Researcher: The target is MshC, an MSHA pilin protein from Photobacterium, possibly just one domain of it.

Target sequence: MVIILVGIISVTASSRFSSMNSISAPVYRDQVISSLRLTQMRAMQTRDVCQRWLLDGDKARQVDIEQPKVNATSCQTLTFPSGDAFWQDQTALQVDDSINTRFTLSIEGNASPLPFGLDFDNLGRISQCTNGCQITIIGSETLPICIEKEGYIHAC

Starting design: SSLREEIEELMKLIQKGMLKAEKKSPKIREKLIEYFMELQYILQNEDEEGLEEVREEIEEAVAELN

The two are predicted to dock like this:
């Protein structure tokens, strides 16, 4: 009984791990979309706090969580928490070192240097994307994410 | 694109309703946020039946703010 159960579990785990390694771009695209949508929902549920989503070439997460919006400078963070602190929020994602996948950003058709912060308002719009933004996942394939002016976030 | 245009119009309606509900009805504002998020899944899955159901709920929620 125990030997059979252990064998079944091992085979299942191996199959899932192999599949994930072959589909890196769709997996990371889904993670980026989910991270963006969670930050957007939080922004719509709160008032007068910074709702910044920070993107770099291999990682992203919400920053300045629950910090009061006291002036324009309080929502200008361009650094991630370091070490274990990076993982202390559900929006955190990072490309595994062994996977050749990276992110790029365009704002209103123009390539943006990274890291870059996207700031959600309490209606779910991103102030930098009033004419649209695109995040591109470049890995096993090249997959775009579009952010529309109303804040609609989707694979495109 | 007709589905996308309908959803974008509904998102604008939701955002106007959220402004009205901000101090008037926190419960309606929370429903509107949930509908906003649901519309993104509806378009992703091209779920026309789901859109009709959510449209009626959105319009009813916004009407309660008057």

How does this 66-residue minibinder sit?

Modeller: The structures and binding changes here are all computed from modelled complexes rather than measured. The binder's first helix runs along the target's L123 loop and E148 to Y152 stretch. Its second lies against the target helix bearing R37, Q40, M41, M44 and Q45, and also reaches the target's Y152 and I153.

Researcher: What happens with M11K, in the binder's first helix?

Modeller: It is predicted to diminish binding sharply. Methionine packs against the target's Y152, whereas lysine only grazes that ring and E150. The binder's K12 also loses its salt bridge to target E150. This spot seems to suit an uncharged, greasy side chain despite the acid nearby.

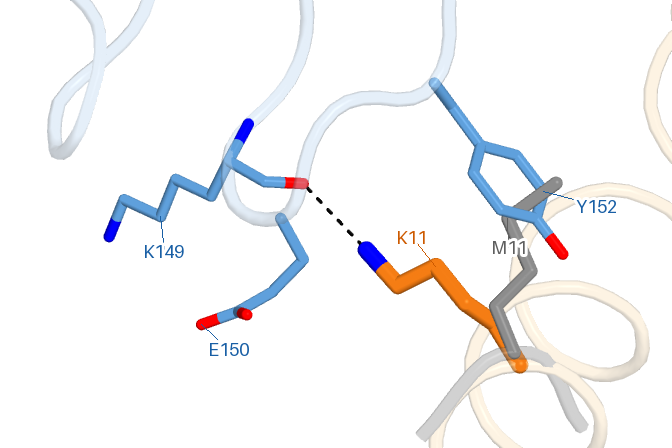
M11K beside target K149, E150 and Y152, with the old side chain gray, the new one orange and target residues blue. Each close-up shows one of several predicted models, with close polar atoms joined by dashes; the text follows the consensus of the predictions, so the two can differ.

Researcher: And R4Y and Q15F in the first helix, with Y41K in the second?

Modeller: That mutant is predicted to diminish binding greatly, and it docks differently. Binder position 4 loses its salt bridge to target E148. Binder Q15 hydrogen-bonds to the target's R125 and the backbone of L123 and E150, which phenylalanine cannot do; it packs against target Q40, M44 and E150 to Y152 instead. Binder position 41 has no steady contact either way. No swap can be singled out.

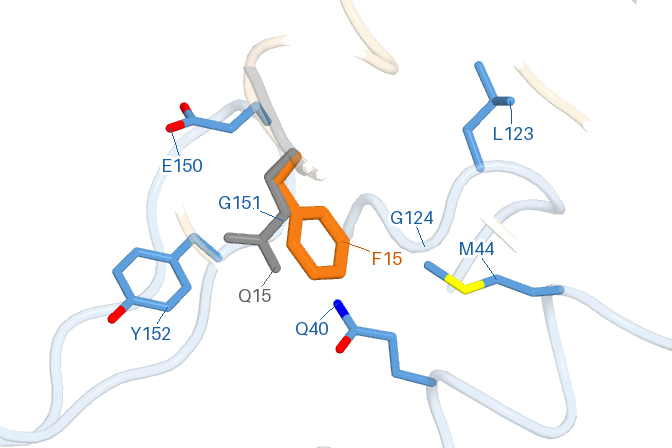
Q15F near target Q40, M44, L123 and E150 to Y152, with the old binder laid onto the new pose.

Researcher: What about E22D, further along the first helix?

Modeller: It is predicted to boost binding, and becomes the current lead. Both acids form a salt bridge with the target's R47, so the contacts don't explain the gain. Perhaps the shorter aspartate gives up less flexibility in pairing.

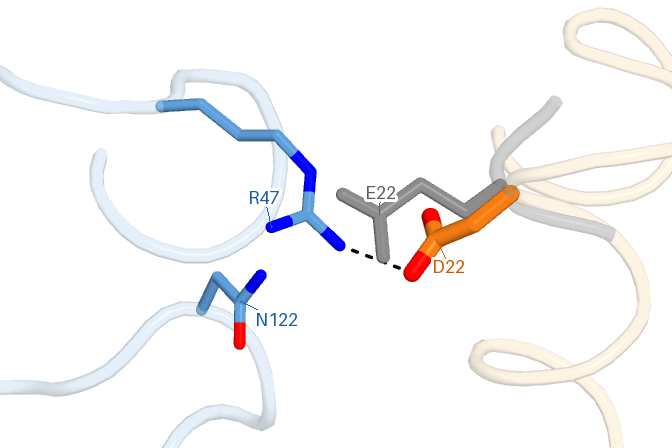
E22D with target R47 and N122.

Researcher: How does F36L fare, in the second helix?

Modeller: This swap is predicted to diminish binding. Leucine still packs against the target's M44, but the pose shifts. Binder E8 now meets target R37 and Y152, while binder R4 leaves target E148 and binder M11 leaves target Y152. The larger ring may help seat the helices.

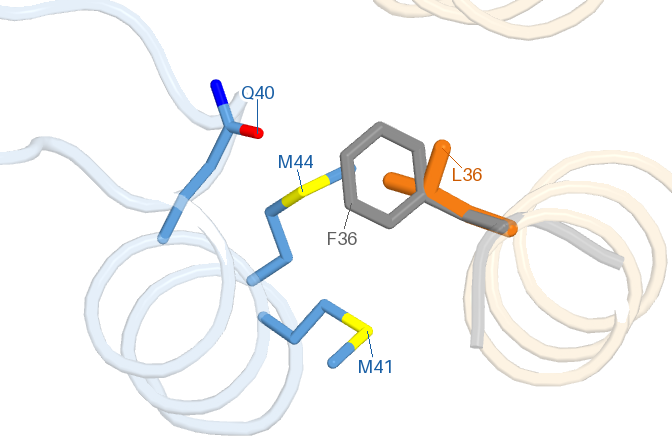
F36L near target Q40, M41 and M44, with the old binder laid onto the new pose.

Researcher: Suppose the binder takes M18L and Q40R?

Modeller: The pair is predicted to diminish binding severely, and no reliable pose emerges. In the current lead, binder M18 packs against target M44 and L123, while binder Q40 hydrogen-bonds to target R37, Q40 and the I153 backbone. An arginine beside target R37 could be repelled, but the leucine may matter too.

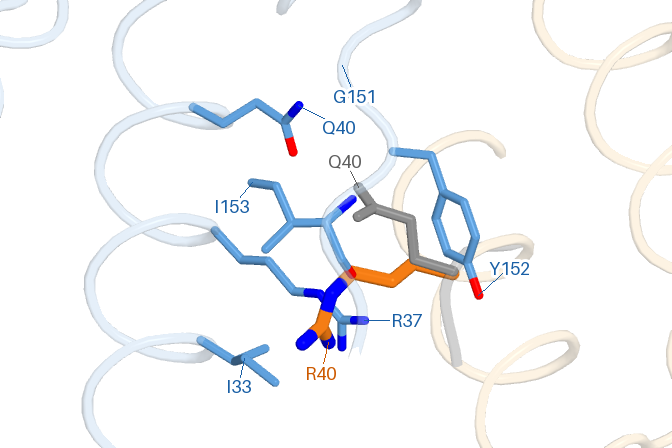
Q40R near target R37, Q40, Y152 and I153, with the mutant laid onto the earlier design's pose.

Researcher: And L19I, Q40F and Y41F together?

Modeller: They are predicted to diminish binding. Isoleucine keeps leucine's contact with target L123, and binder position 41 merely loses a glancing touch on target R37. Phenylalanine at 40 packs against target R37, Q40 and I153 but cannot make glutamine's hydrogen bonds. That is a plausible cause, though not an isolated one.

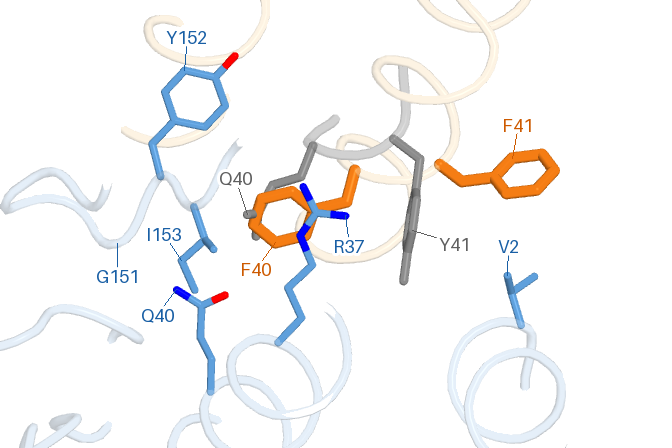
Q40F and Y41F near target R37, Q40, Y152 and I153.

Researcher: What do M37F and Q44D do in the second helix?

Modeller: Together they are predicted to boost binding, and both join the current lead. Phenylalanine keeps methionine's packing on target R37, M41 and M44 and adds target Q40. Aspartate turns a hydrogen bond with target R37 into a salt bridge and also hydrogen-bonds to target Y152. A broader ring and a complementary charge both look suitable, but their shares are unknown.

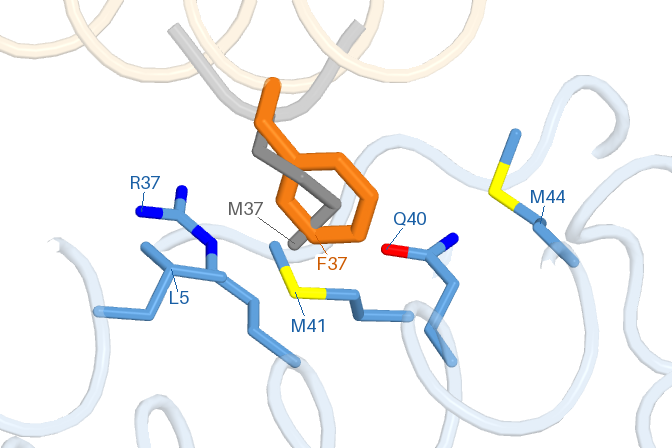
M37F among target R37, Q40, M41 and M44.

Researcher: How about R4K with V62I?

Modeller: Predicted binding is essentially unchanged, so the current lead stays. Lysine preserves arginine's packing and salt bridge with target E148. Binder position 62, in the third helix, makes no steady target contact with either side chain.

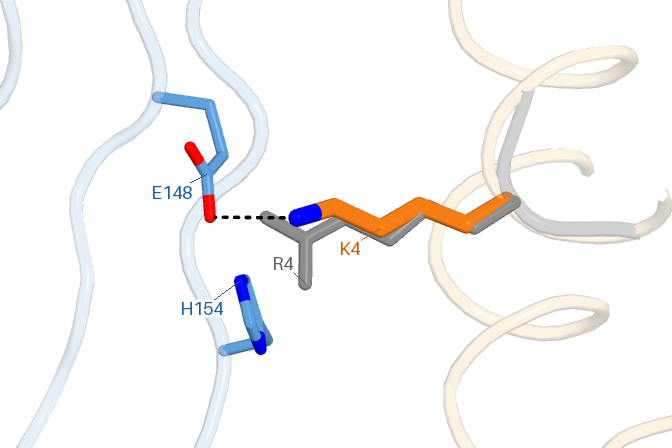
R4K with target E148 and H154.

Researcher: What follows from D44F on the binder?

Modeller: It is predicted to diminish binding by a wide margin. The salt bridge to target R37 and hydrogen bond to target Y152 vanish, and the ring finds no lasting partner. Binder R4 also loses its bridge to target E148. This lone swap suggests that position 44 needs a polar partner for the target's arginine.

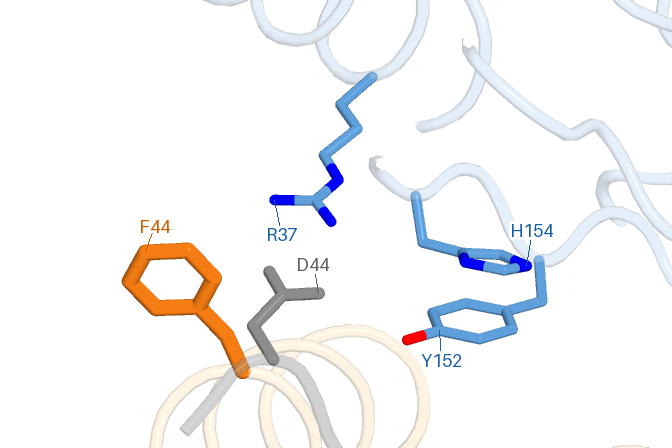
D44F near target R37, Y152 and H154.

Researcher: And R4K by itself?

Modeller: It is predicted to leave binding about level, and is not kept. Either positive side chain pairs with target E148. Comparing this with the earlier double mutant suggests that V62I does little there.

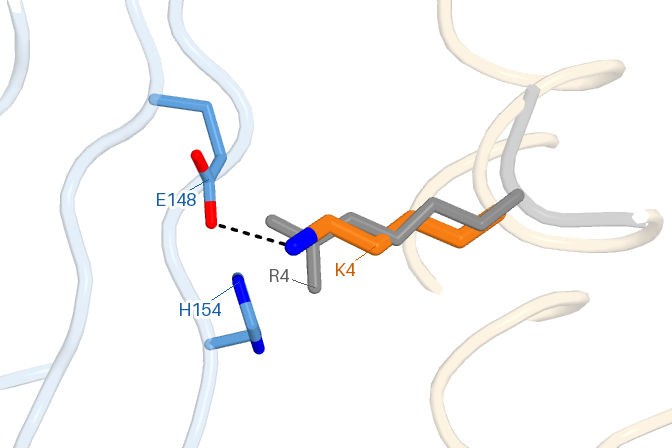
R4K alone, beside target E148 and H154.

Researcher: What about E8K in the first helix and L43I in the second?

Modeller: Predicted binding hardly moves, and neither is kept. Binder E8 sits near the target's like-charged E148 and E150; lysine forms a salt bridge with E148 and packs against both and Y152. Isoleucine packs on target Y152 as leucine does. Losses elsewhere, including binder Q40's packing on that ring, may offset the better charge match.

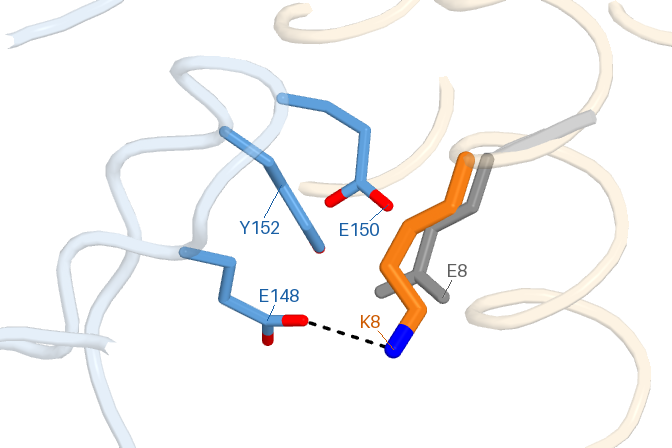
E8K with target E148, E150 and Y152.

Researcher: How do E30L, E34W and Q40N fare, all in the second helix?

Modeller: This mutant is predicted to diminish binding heavily. Neither glutamate has a steady target contact; the leucine just brushes target Q45, and the tryptophan finds nothing. Asparagine still packs against target R37 and Y152 but lacks glutamine's hydrogen bonds, and binder D44 loses its bond to target Y152. Asparagine may be too short, although the added surface hydrophobes could contribute.

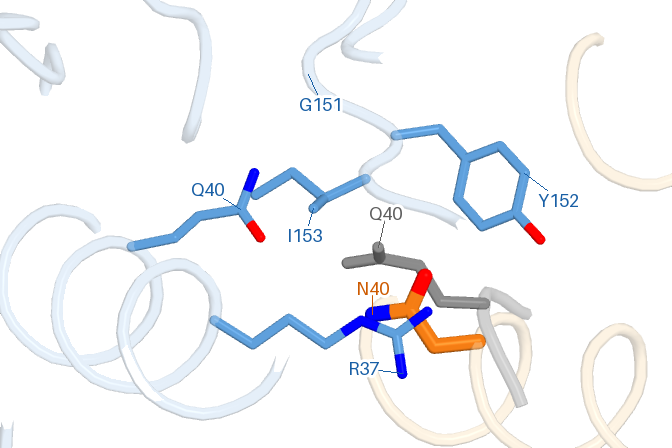
Q40N near target R37, Q40, Y152 and I153.

Researcher: And the binder's E8S?

Modeller: It is predicted to have little effect on binding, so the current lead stands. Serine removes the like charge near target E148 and E150 and hydrogen-bonds to E150. That apparent repulsion seems to cost little.

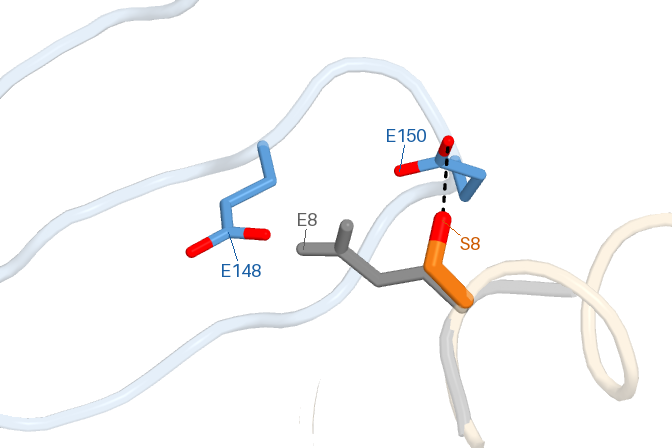
E8S with target E148 and E150.

Researcher: What happens with L19E, L43G and V62I?

Modeller: The combination is predicted to boost binding, and all three enter the current lead. Glutamate packs against target L123 as leucine does, presumably through its carbon stem. Glycine nearly gives up position 43's contact with target Y152, while binder I7 now packs on that ring. Binder R4 loses its bridge to target E148, and position 62 still has no steady contact. Removing bulk may let the first helix settle closer, but the contacts don't establish the cause.

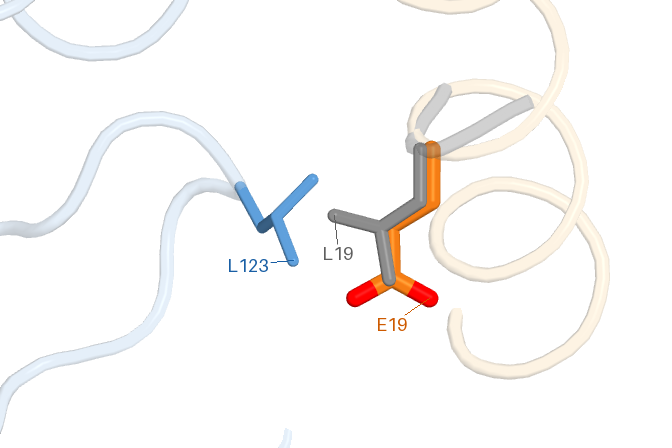
L19E beside target L123.

Researcher: And R4Y, Q15M and F37V on the binder?

Modeller: These swaps are predicted to diminish binding. Tyrosine keeps the packing that R4 now makes on target Y152 and adds target H154. Methionine packs against target L123, R125 and E150 but loses glutamine's backbone hydrogen bonds. Valine reaches only target M41, where phenylalanine also covers R37, Q40 and M44. Either loss could be responsible.

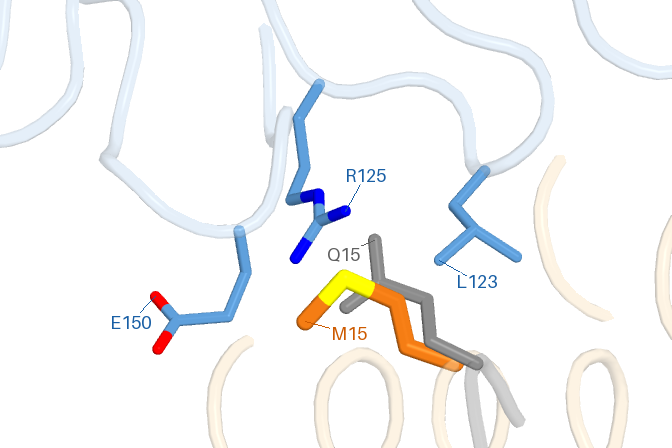
Q15M with target L123, R125 and E150.

Researcher: What does R29V do, early in the second helix?

Modeller: Predicted binding stays much the same, and the swap is not adopted. Arginine hydrogen-bonds to the backbone of target M44 and N122 but lies against the like-charged target R47. Valine makes no steady contact, so lost bonds and relieved repulsion may cancel.

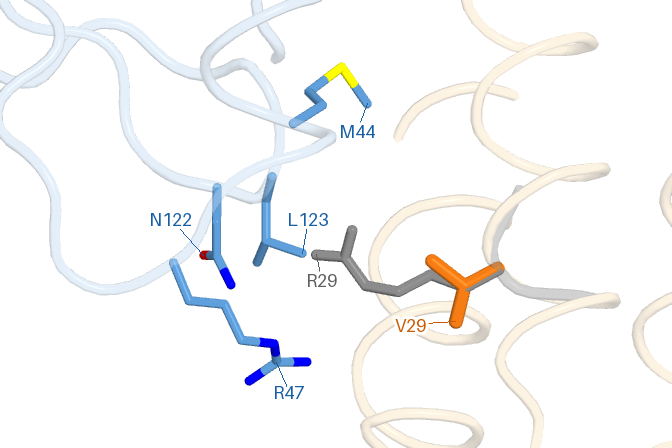
R29V near target M44, R47, N122 and L123.

Researcher: How about E19D with F36Y?

Modeller: The pair is predicted to leave binding about where it is, so neither is kept. Aspartate still packs against target L123. Tyrosine retains the ring's packing on target Q40 and M44 and adds hydrogen bonds to target Q40 and the backbone of G124, E150 and G151. Those may only repay the cost of stripping water from a hydroxyl.

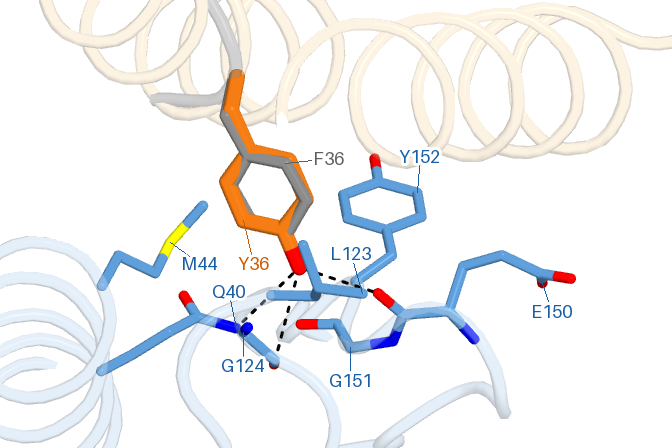
F36Y among target Q40, M44, G124, E150 and G151.

Researcher: Which design comes out best overall?

Modeller: The one carrying L19E, E22D, M37F, L43G, Q44D and V62I. It is predicted to bind far better than the start, with a confidently modelled interface.

Final design: SSLREEIEELMKLIQKGMEKADKKSPKIREKLIEYFFELQYIGDNEDEEGLEEVREEIEEAIAELN

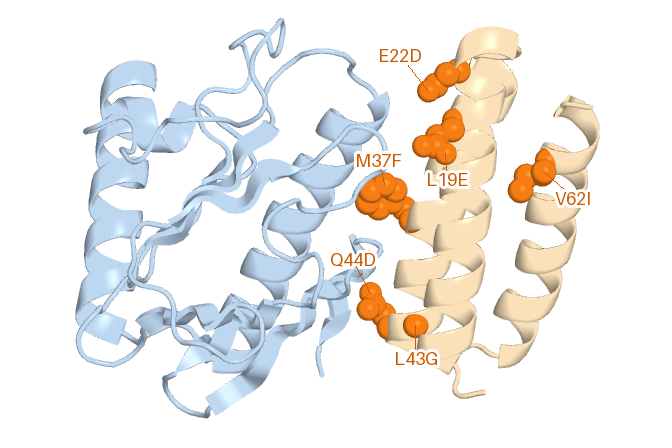
The whole final complex, with the target pale blue, the binder pale orange and side chains that differ from the start as orange spheres.

Researcher: So what does this target want from a binder?

Modeller: The predictions favor a hydrophobic core, with binder M11 on target Y152 and aromatic rings at binder 36 and 37 against the target helix around M44, flanked by binder M18 and I33. They favor aspartates at binder 22 and 44, facing target R47 and R37. They also favor glutamines at binder 15 and 40, hydrogen-bonding to the target's backbone, though every replacement of these comes with other swaps.

Binder positions 4, 8 and 29 tolerate some change, and the best design accommodates an acid at 19 and glycine at 43. The predictions argue against lysine at 11, leucine at 36, phenylalanine in place of the acid at 44, and, less certainly, shrinking 37 or replacing either glutamine.